User: The target is 8-oxo-dGTP diphosphatase from Vibrionaceae.

Target sequence: MTIAKPHVIVVAGVIEKQGYYFIAQRFDDASQGGLWEFPGGKVEQGETPIQALERELSEELSITTTTGMWLADSVFDYGDKVVELKGYLSHWRQGDIMLNSHQKIAWVSLRQLADYQFCAADYPIIAALQQYIASRDSDIS

Starting nanobody, numbered sequentially like the target: EVQLVESGGGVVQPGGSLRLSCVASRIDVSIDTIAWYRQTPGNQRDWLATIYNVGITDYADSVKGRFTVSRDNAKNTVYLQMNSLRPEDTALYYCRDVNGNYWGQGTLVTVSS

Structure prediction before any mutation:
């Protein structure tokens, strides 16, 4: 790649606990600074998306996770790069959540997601999560 | 300014119990994430327990089953109930506002016979 706009594959984990979803706020001075996201990061050479997600959550939050179902892919052109964000459900197994790469964290209900400003690439993941939960709850009845 | 004030430390025998308090001002513990840590001289602070903004709790393996974090929103206070105390629990105990990165000044717990 000499002059072409970078295209990056990114993974994100939707961590659920007791009906709440984990979100984290990017540092103000970072790319997309001050916006909220589902945590994750770039897929590196030689990794599957699942391997990358579990590694990124370990690095960013100091926790061990396992990866559940795929929710959605989101492709967004930020101007300086194109991001393909692959969103998965993620299951927190061990560890203390540490803010190694984010300035704030919160657990939020599905409805409360609308109260936060997210990175643009995260919105299709939010929509997919909402659809998944709505379908799951309908199947219970 | 944000202040966190720990209290309830003291000297206790092995097997005993103490309840630590973390009284907050200028933040609302009912919507914030508060964590407890401890430190011995010459060592880094060790994480013990966290109570998250929605009331979810989590514990370090070393204290799980012995320590319980809780909060009283009316008093803007977070508690750490410590049971079955051991000599290795002797330390300076701190509470922390995780998102604001504010720390209290600590309360000393000494477990000795």
């Amino acid at each position: 790649m000499t002059i072409a706009k970078p295209h990056v594959i990114v993974v994100a984990g939707v961590i659920e606990k007791q009906g709440y979803y984990f979100i984290a706020q990017r540092f103000d001075d970072a790319s997309q600074g001050g916006l909220w996201e589902f945590p994750g990061g770039k897929v590196e050479q030689g990794e599957t998306p699942i391997q990358a997600l579990e590694r990124e959550l370990s690095e960013e939050l100091s926790i061990t996770t396992t990866t559940g179902m795929w929710l959605a892919d989101s492709v967004f052109d930020y101007g300086d790069k194109v991001v393909e964000l692959k969103g998965y459900l993620s299951h927190w197994r061990q560890g203390d959540i540490m803010l190694n790469s984010h300035q704030k964290i919160a657990w939020v209900s599905l409805r409360q997601l609308a109260d936060y400003q997210f990175c643009a690439a995260d919105y299709p993941i939010i929509a997919a999560l909402q659809q998944y939960i709505a379908s799951r709850d309908s199947d219970i009845s | 300014e944000v202040q966190l004030v720990e209290s309830g430390g003291g000297v206790v025998q092995p097997g005993g119990s103490l309840r630590l308090s973390c009284v907050a001002s200028r933040i609302d513990v009912s919507i914030d994430t508060i964590a407890w840590y401890r430190q011995t001289p010459g060592n880094q602070r060790d994480w013990l327990a966290t109570i998250y903004n929605v009331g979810i709790t989590d514990y370090a393996d070393s204290v799980k089953g012995r320590f319980t974090v809780s909060r009283d929103n009316a008093k803007n206070t977070v508690y750490l109930q410590m049971n079955s105390l051991r000599p290795e629990d002797t330390a300076l105990y701190y509470c922390r506002d995780v998102n604001g990165n504010y720390w209290g000044q600590g309360t000393l717990v000494t477990v000795s016979s």

Model: All structures and binding effects here are computed predictions, not measurements.

User: What does Y52R in CDR2 do?

Model: The modelled interaction gets much weaker. The binder's Tyr52 lies against target Trp92, Ile97, Ile105 and Trp107, a greasy patch that probably suits a charged arginine poorly. The variant has no reliable placement.

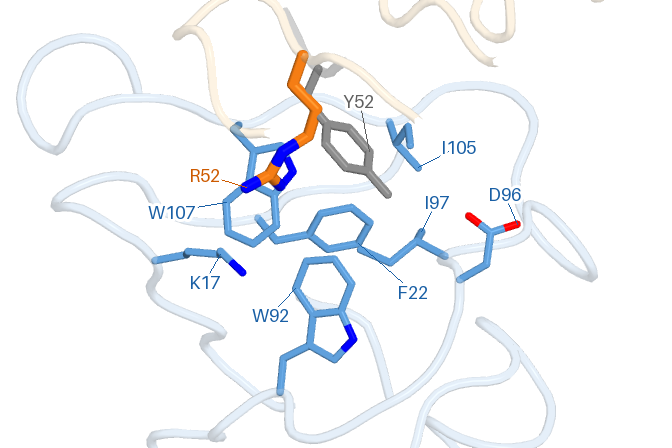
Y52R, overlaid on the template's pose near target Trp92, Ile97 and Trp107, with the old side chain gray, the new one orange and target residues blue. The close-ups each come from a single predicted structure, whose polar contacts are dashed; the discussion ignores those that don't recur across predictions.

User: And V54N with I56L, also in CDR2?

Model: They bring a large predicted loss. Both original residues touch target Tyr20 and Trp107, and binder Ile56 also reaches target Lys17. Added polarity or altered branching may spoil that fit, but the new contacts are uncertain.

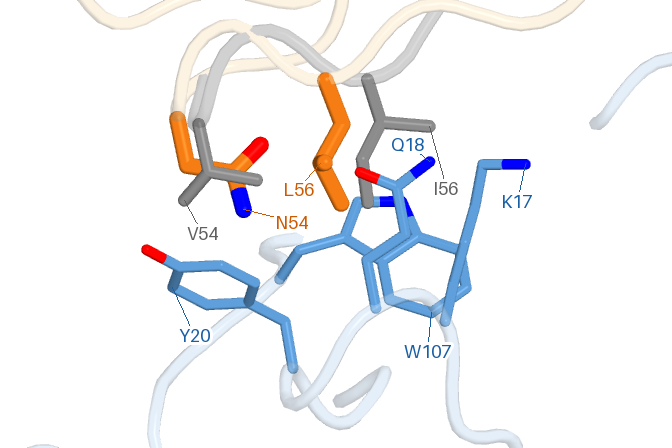
V54N and I56L beside target Lys17, Tyr20 and Trp107.

User: What about N53I with I56M?

Model: This is a far poorer predicted binder, with no dependable pose. Binder Asn53 hydrogen-bonds to the backbone of target Trp107, which an isoleucine side chain cannot do, though the flexible methionine may also contribute.

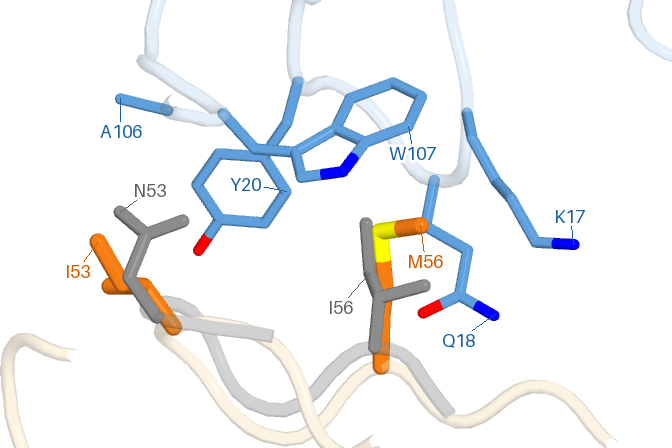
N53I and I56M, overlaid on the template's pose near target Tyr20, Ala106 and Trp107.

User: How about I31T in CDR1 with D58W in CDR2?

Model: The modelled interface improves, and this variant becomes the template. Binder position 31 makes no lasting contact either way. Binder Asp58 touches only target Trp92, whereas tryptophan also covers Lys17, Arg93 and Gln94 and hydrogen-bonds to the Gly95 backbone. That suggests a role for position 58, but the edits are not separated.

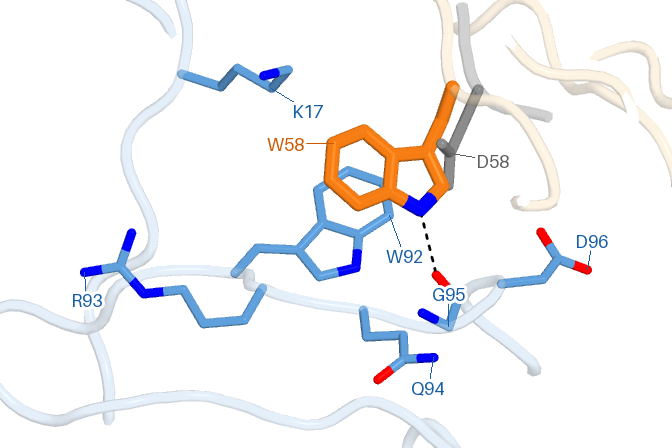
D58W beside target Lys17 and Trp92 through Asp96.

User: What happens with Y52W?

Model: The predicted loss is large, and no trustworthy pose emerges. Tyrosine fits against target Trp92, Ile97 and Trp107. Tryptophan is also aromatic, so size and shape seem to matter here.

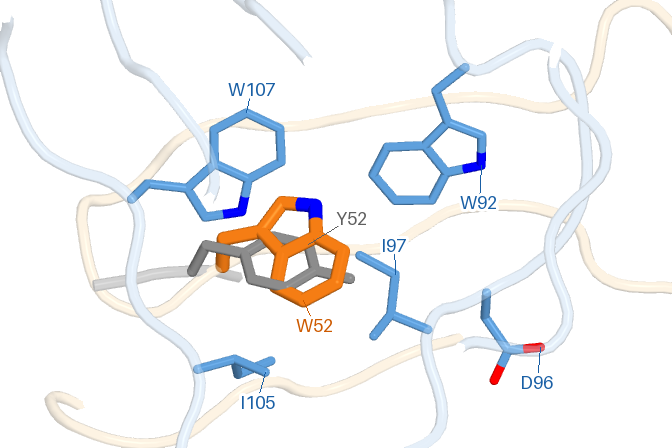
Y52W among target Trp92, Ile97 and Trp107.

User: And Y52E with I56L?

Model: The modelled interface deteriorates sharply. Glutamate touches and hydrogen-bonds to target Trp107 but gives up Trp92 and Ile97. Leucine keeps the isoleucine's partners and adds target Gln18. Despite some new packing elsewhere, binder Trp47 and Trp58 lose their hydrogen bonds to target Asp96 and Gly95, respectively. Losing the tyrosine ring is a plausible cause.

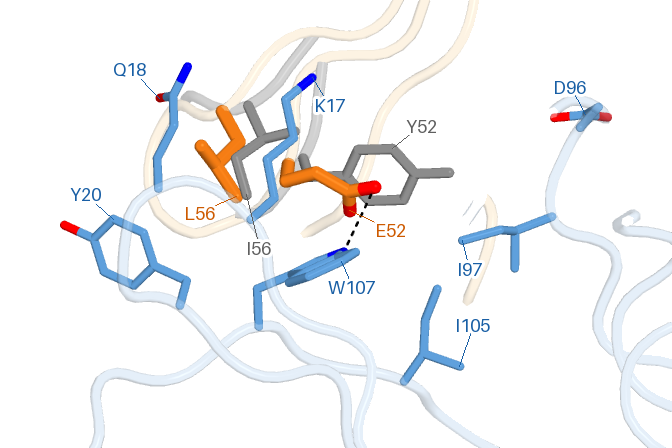
Y52E and I56L near target Gln18, Tyr20, Ile97 and Trp107.

User: What does N53S do?

Model: It makes a much poorer predicted binder that cannot be placed with confidence. Serine is polar but may be too short to reproduce the asparagine's bond to the backbone of target Trp107.

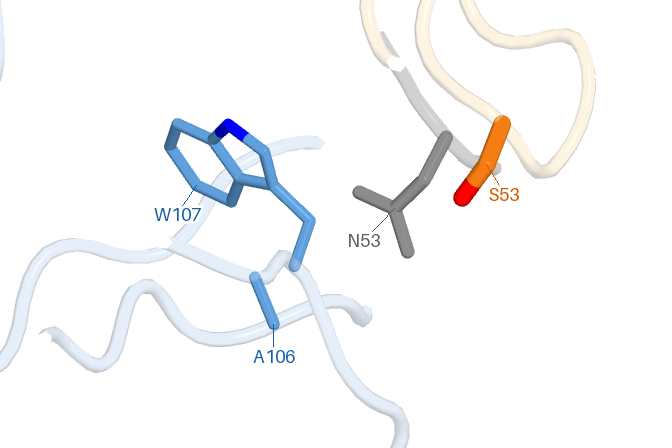
N53S beside target Ala106 and Trp107.

User: And N53I alone?

Model: The modelled interaction gets far weaker, even without I56M. The pose is uncertain, but both replacements at binder position 53 suggest that the target backbone needs asparagine's polarity and reach together.

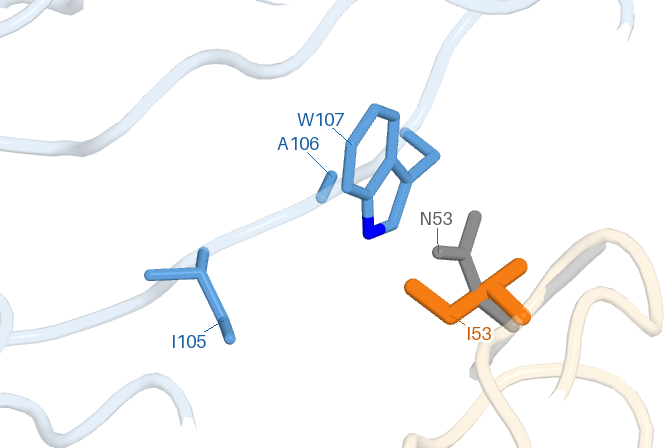
N53I, overlaid on the template's pose near target Ile105, Ala106 and Trp107.

User: What about T33I in CDR1?

Model: It gives a predicted gain and joins the template. Threonine has no stable target contact, while isoleucine rests against target Ile105. The larger, nonpolar side chain probably extends the hydrophobic interface.

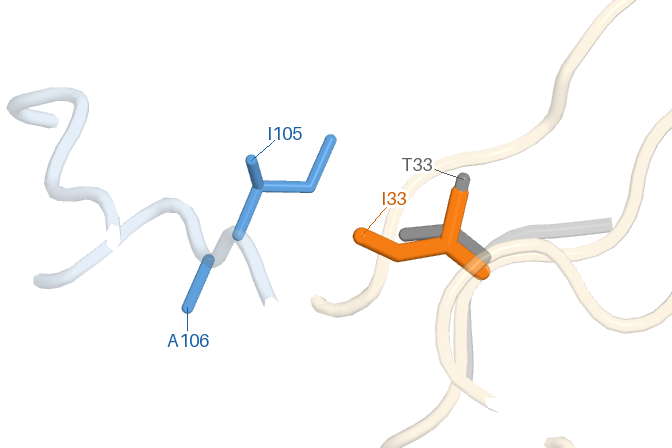
T33I beside target Ile105 and Ala106.

User: How does V98G in CDR3 fare?

Model: The modelled interface deteriorates greatly. Valine and glycine both merely graze target Leu99. Binder Asn99 loses its packing against target Lys104, yet binder Tyr37, Thr50 and Tyr52 gain hydrogen bonds to target Asp96. These contacts do not readily explain the result; glycine may loosen the loop.

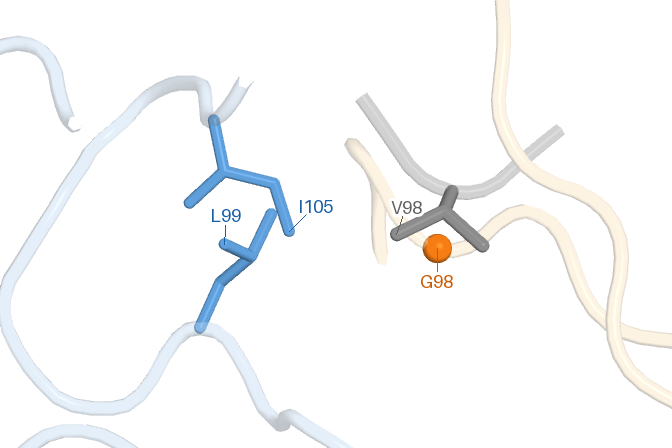
V98G near target Leu99 and Ile105.

User: And V54Y with W58L?

Model: Together they cause a large predicted loss and leave the pose unresolved. Tyrosine may crowd the valine's site on target Tyr20 and Trp107, while leucine's side chain cannot hydrogen-bond to target Gly95. Either edit could be responsible.

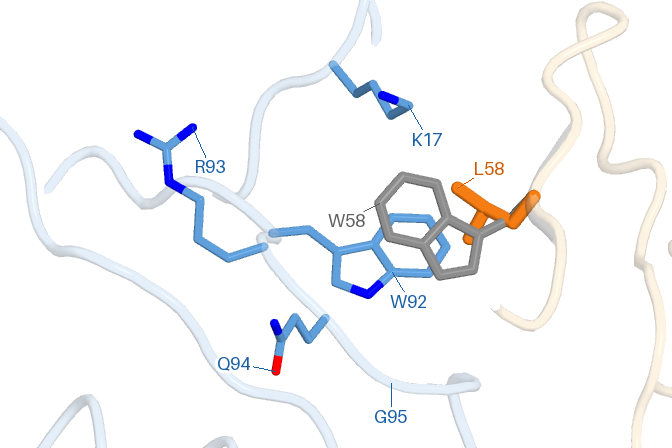
W58L, overlaid on the template's pose near target Lys17, Trp92 and Gly95.

User: What does T50H in CDR2 do?

Model: The modelled interaction becomes much weaker. Threonine only brushes target Asp96, so there is little contact to lose. The ring may be too bulky, though no reliable pose confirms this.

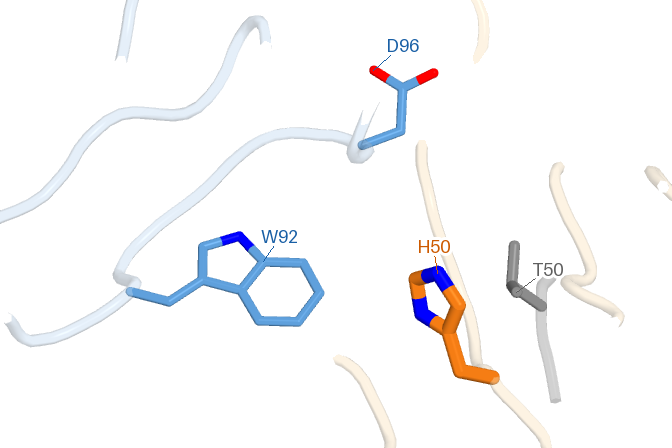
T50H near target Trp92 and Asp96.

User: What about W58N?

Model: Predicted binding is essentially unchanged, so the template keeps Trp58. Asparagine drops target Lys17, Arg93 and Gln94 but retains Trp92 and the Gly95 backbone bond, while binder Thr50 gains a hydrogen bond to target Asp96. Hydrogen bonding may count for more here than broad coverage.

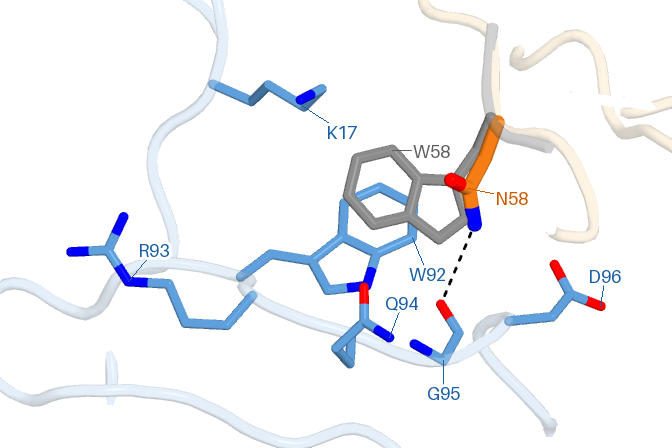
W58N beside target Lys17 and Trp92 through Asp96.

User: And G55D in CDR2?

Model: This variant is a better predicted binder and becomes the template. Glycine has no persistent contact, whereas binder Asp55 forms a backbone hydrogen bond with target Gln18. Aspartate may help by steadying the loop, rather than through its charge.

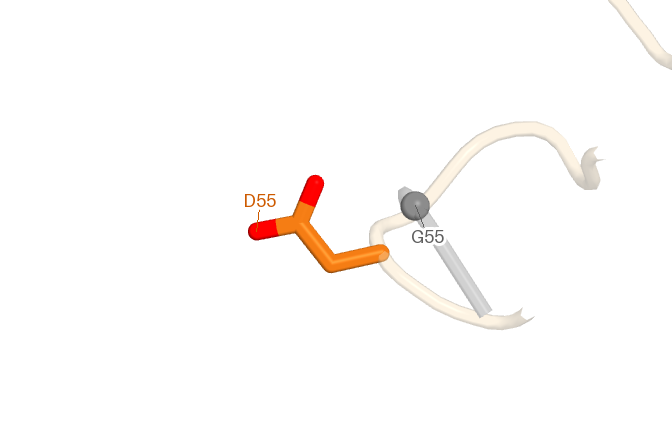
G55D, with no target residue near enough to be drawn.

User: How about Y52Q with V98L?

Model: There is a large predicted loss. Glutamine touches and hydrogen-bonds to target Trp107 but abandons Trp92 and Ile97, and binder Asp55 loses its bond to target Gln18. Leucine sits more fully against target Leu99 and binder Ile56 picks up target Gln18, apparently without compensating.

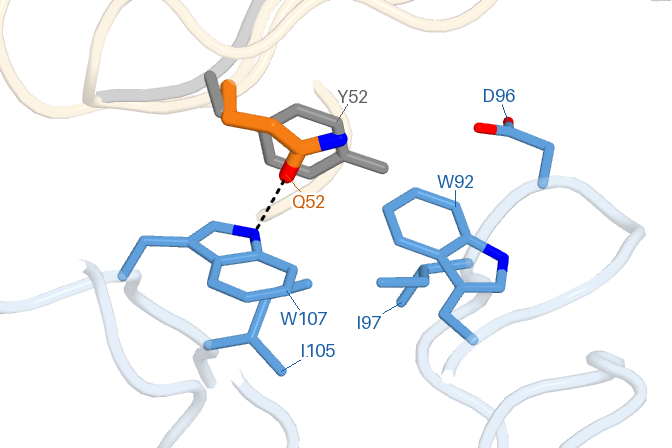
Y52Q among target Trp92, Ile97 and Trp107.

User: And V54W with N99F in CDR3?

Model: The modelled interface deteriorates severely, with no convincing placement. Binder Asn99 lies against target Lys104 and hydrogen-bonds to the Ile105 backbone. Phenylalanine removes its amide, and tryptophan may overfill the valine's site, but their effects cannot be told apart.

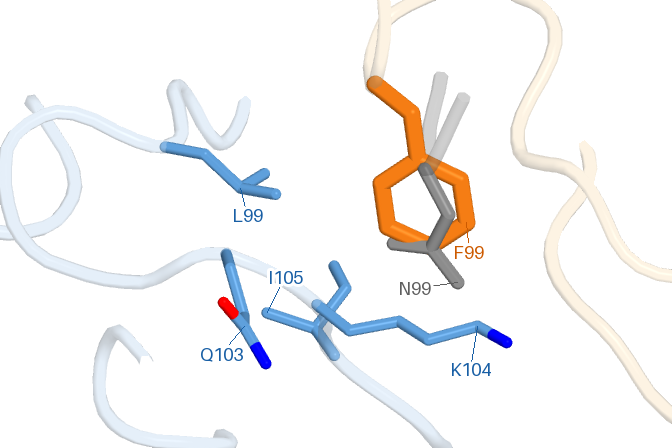
N99F near target Leu99, Lys104 and Ile105.

User: What does T50Y do?

Model: It yields a far poorer predicted binder whose contacts are uncertain. As with histidine, a ring replaces the small threonine near target Asp96, which suggests that space is limited.

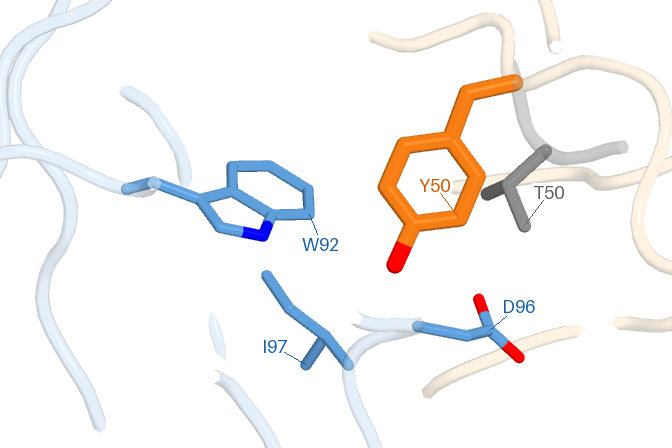
T50Y near target Trp92, Asp96 and Ile97.

User: And I33T with N99G?

Model: The modelled interaction gets much weaker, and no clear pose results. Both replaced residues engage target Ile105, one by packing and one by a bond to its backbone. I33T undoes an earlier predicted gain, so the share due to N99G is unknown.

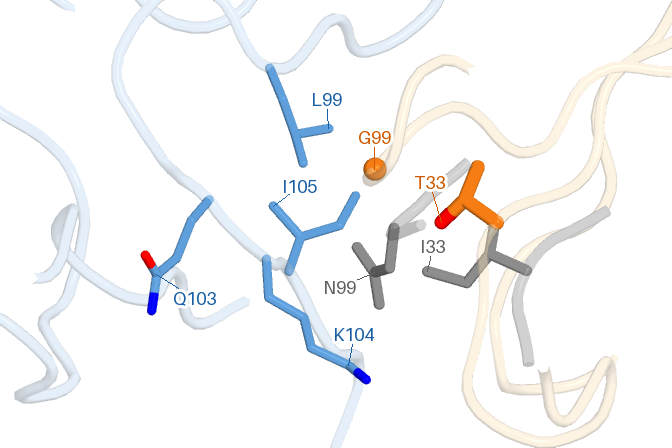
I33T and N99G near target Lys104 and Ile105.

User: Which design is best overall?

Model: The template carrying I31T, T33I, G55D and D58W is a far better predicted binder than the start, with a confidently modelled interface.

Its sequence: EVQLVESGGGVVQPGGSLRLSCVASRIDVSTDIIAWYRQTPGNQRDWLATIYNVDITWYADSVKGRFTVSRDNAKNTVYLQMNSLRPEDTALYYCRDVNGNYWGQGTLVTVSS

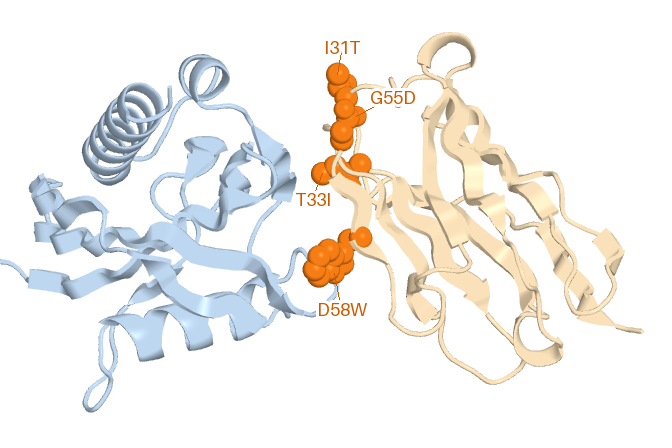
The final complex, with the target pale blue, the binder pale orange and side chains that differ from the start as orange spheres.

User: What does this target want from a binder?

Model: The predictions favor a closely fitted hydrophobic surface, supplied mainly by CDR2. Binder Tyr52 meets target Trp92, Ile97 and Trp107, the compact binder Val54 and Ile56 cover target Tyr20 and Trp107, and CDR1's Ile33 adds target Ile105.

Around that patch, they favor hydrogen bonds to the target's backbone: binder Asn53 to Trp107, binder Asn99 to Ile105, and tryptophan or asparagine at binder position 58 to Gly95. Binder Asp55 and framework Trp47 add bonds to target Gln18 and Asp96, respectively.

On the binder, they argue against replacing Tyr52, even with tryptophan, removing the Asn53 amide, or placing a ring at 50 or glycine at 98. Keeping Val54, Ile56 and Asn99 also looks prudent, although their replacements appear only in paired edits.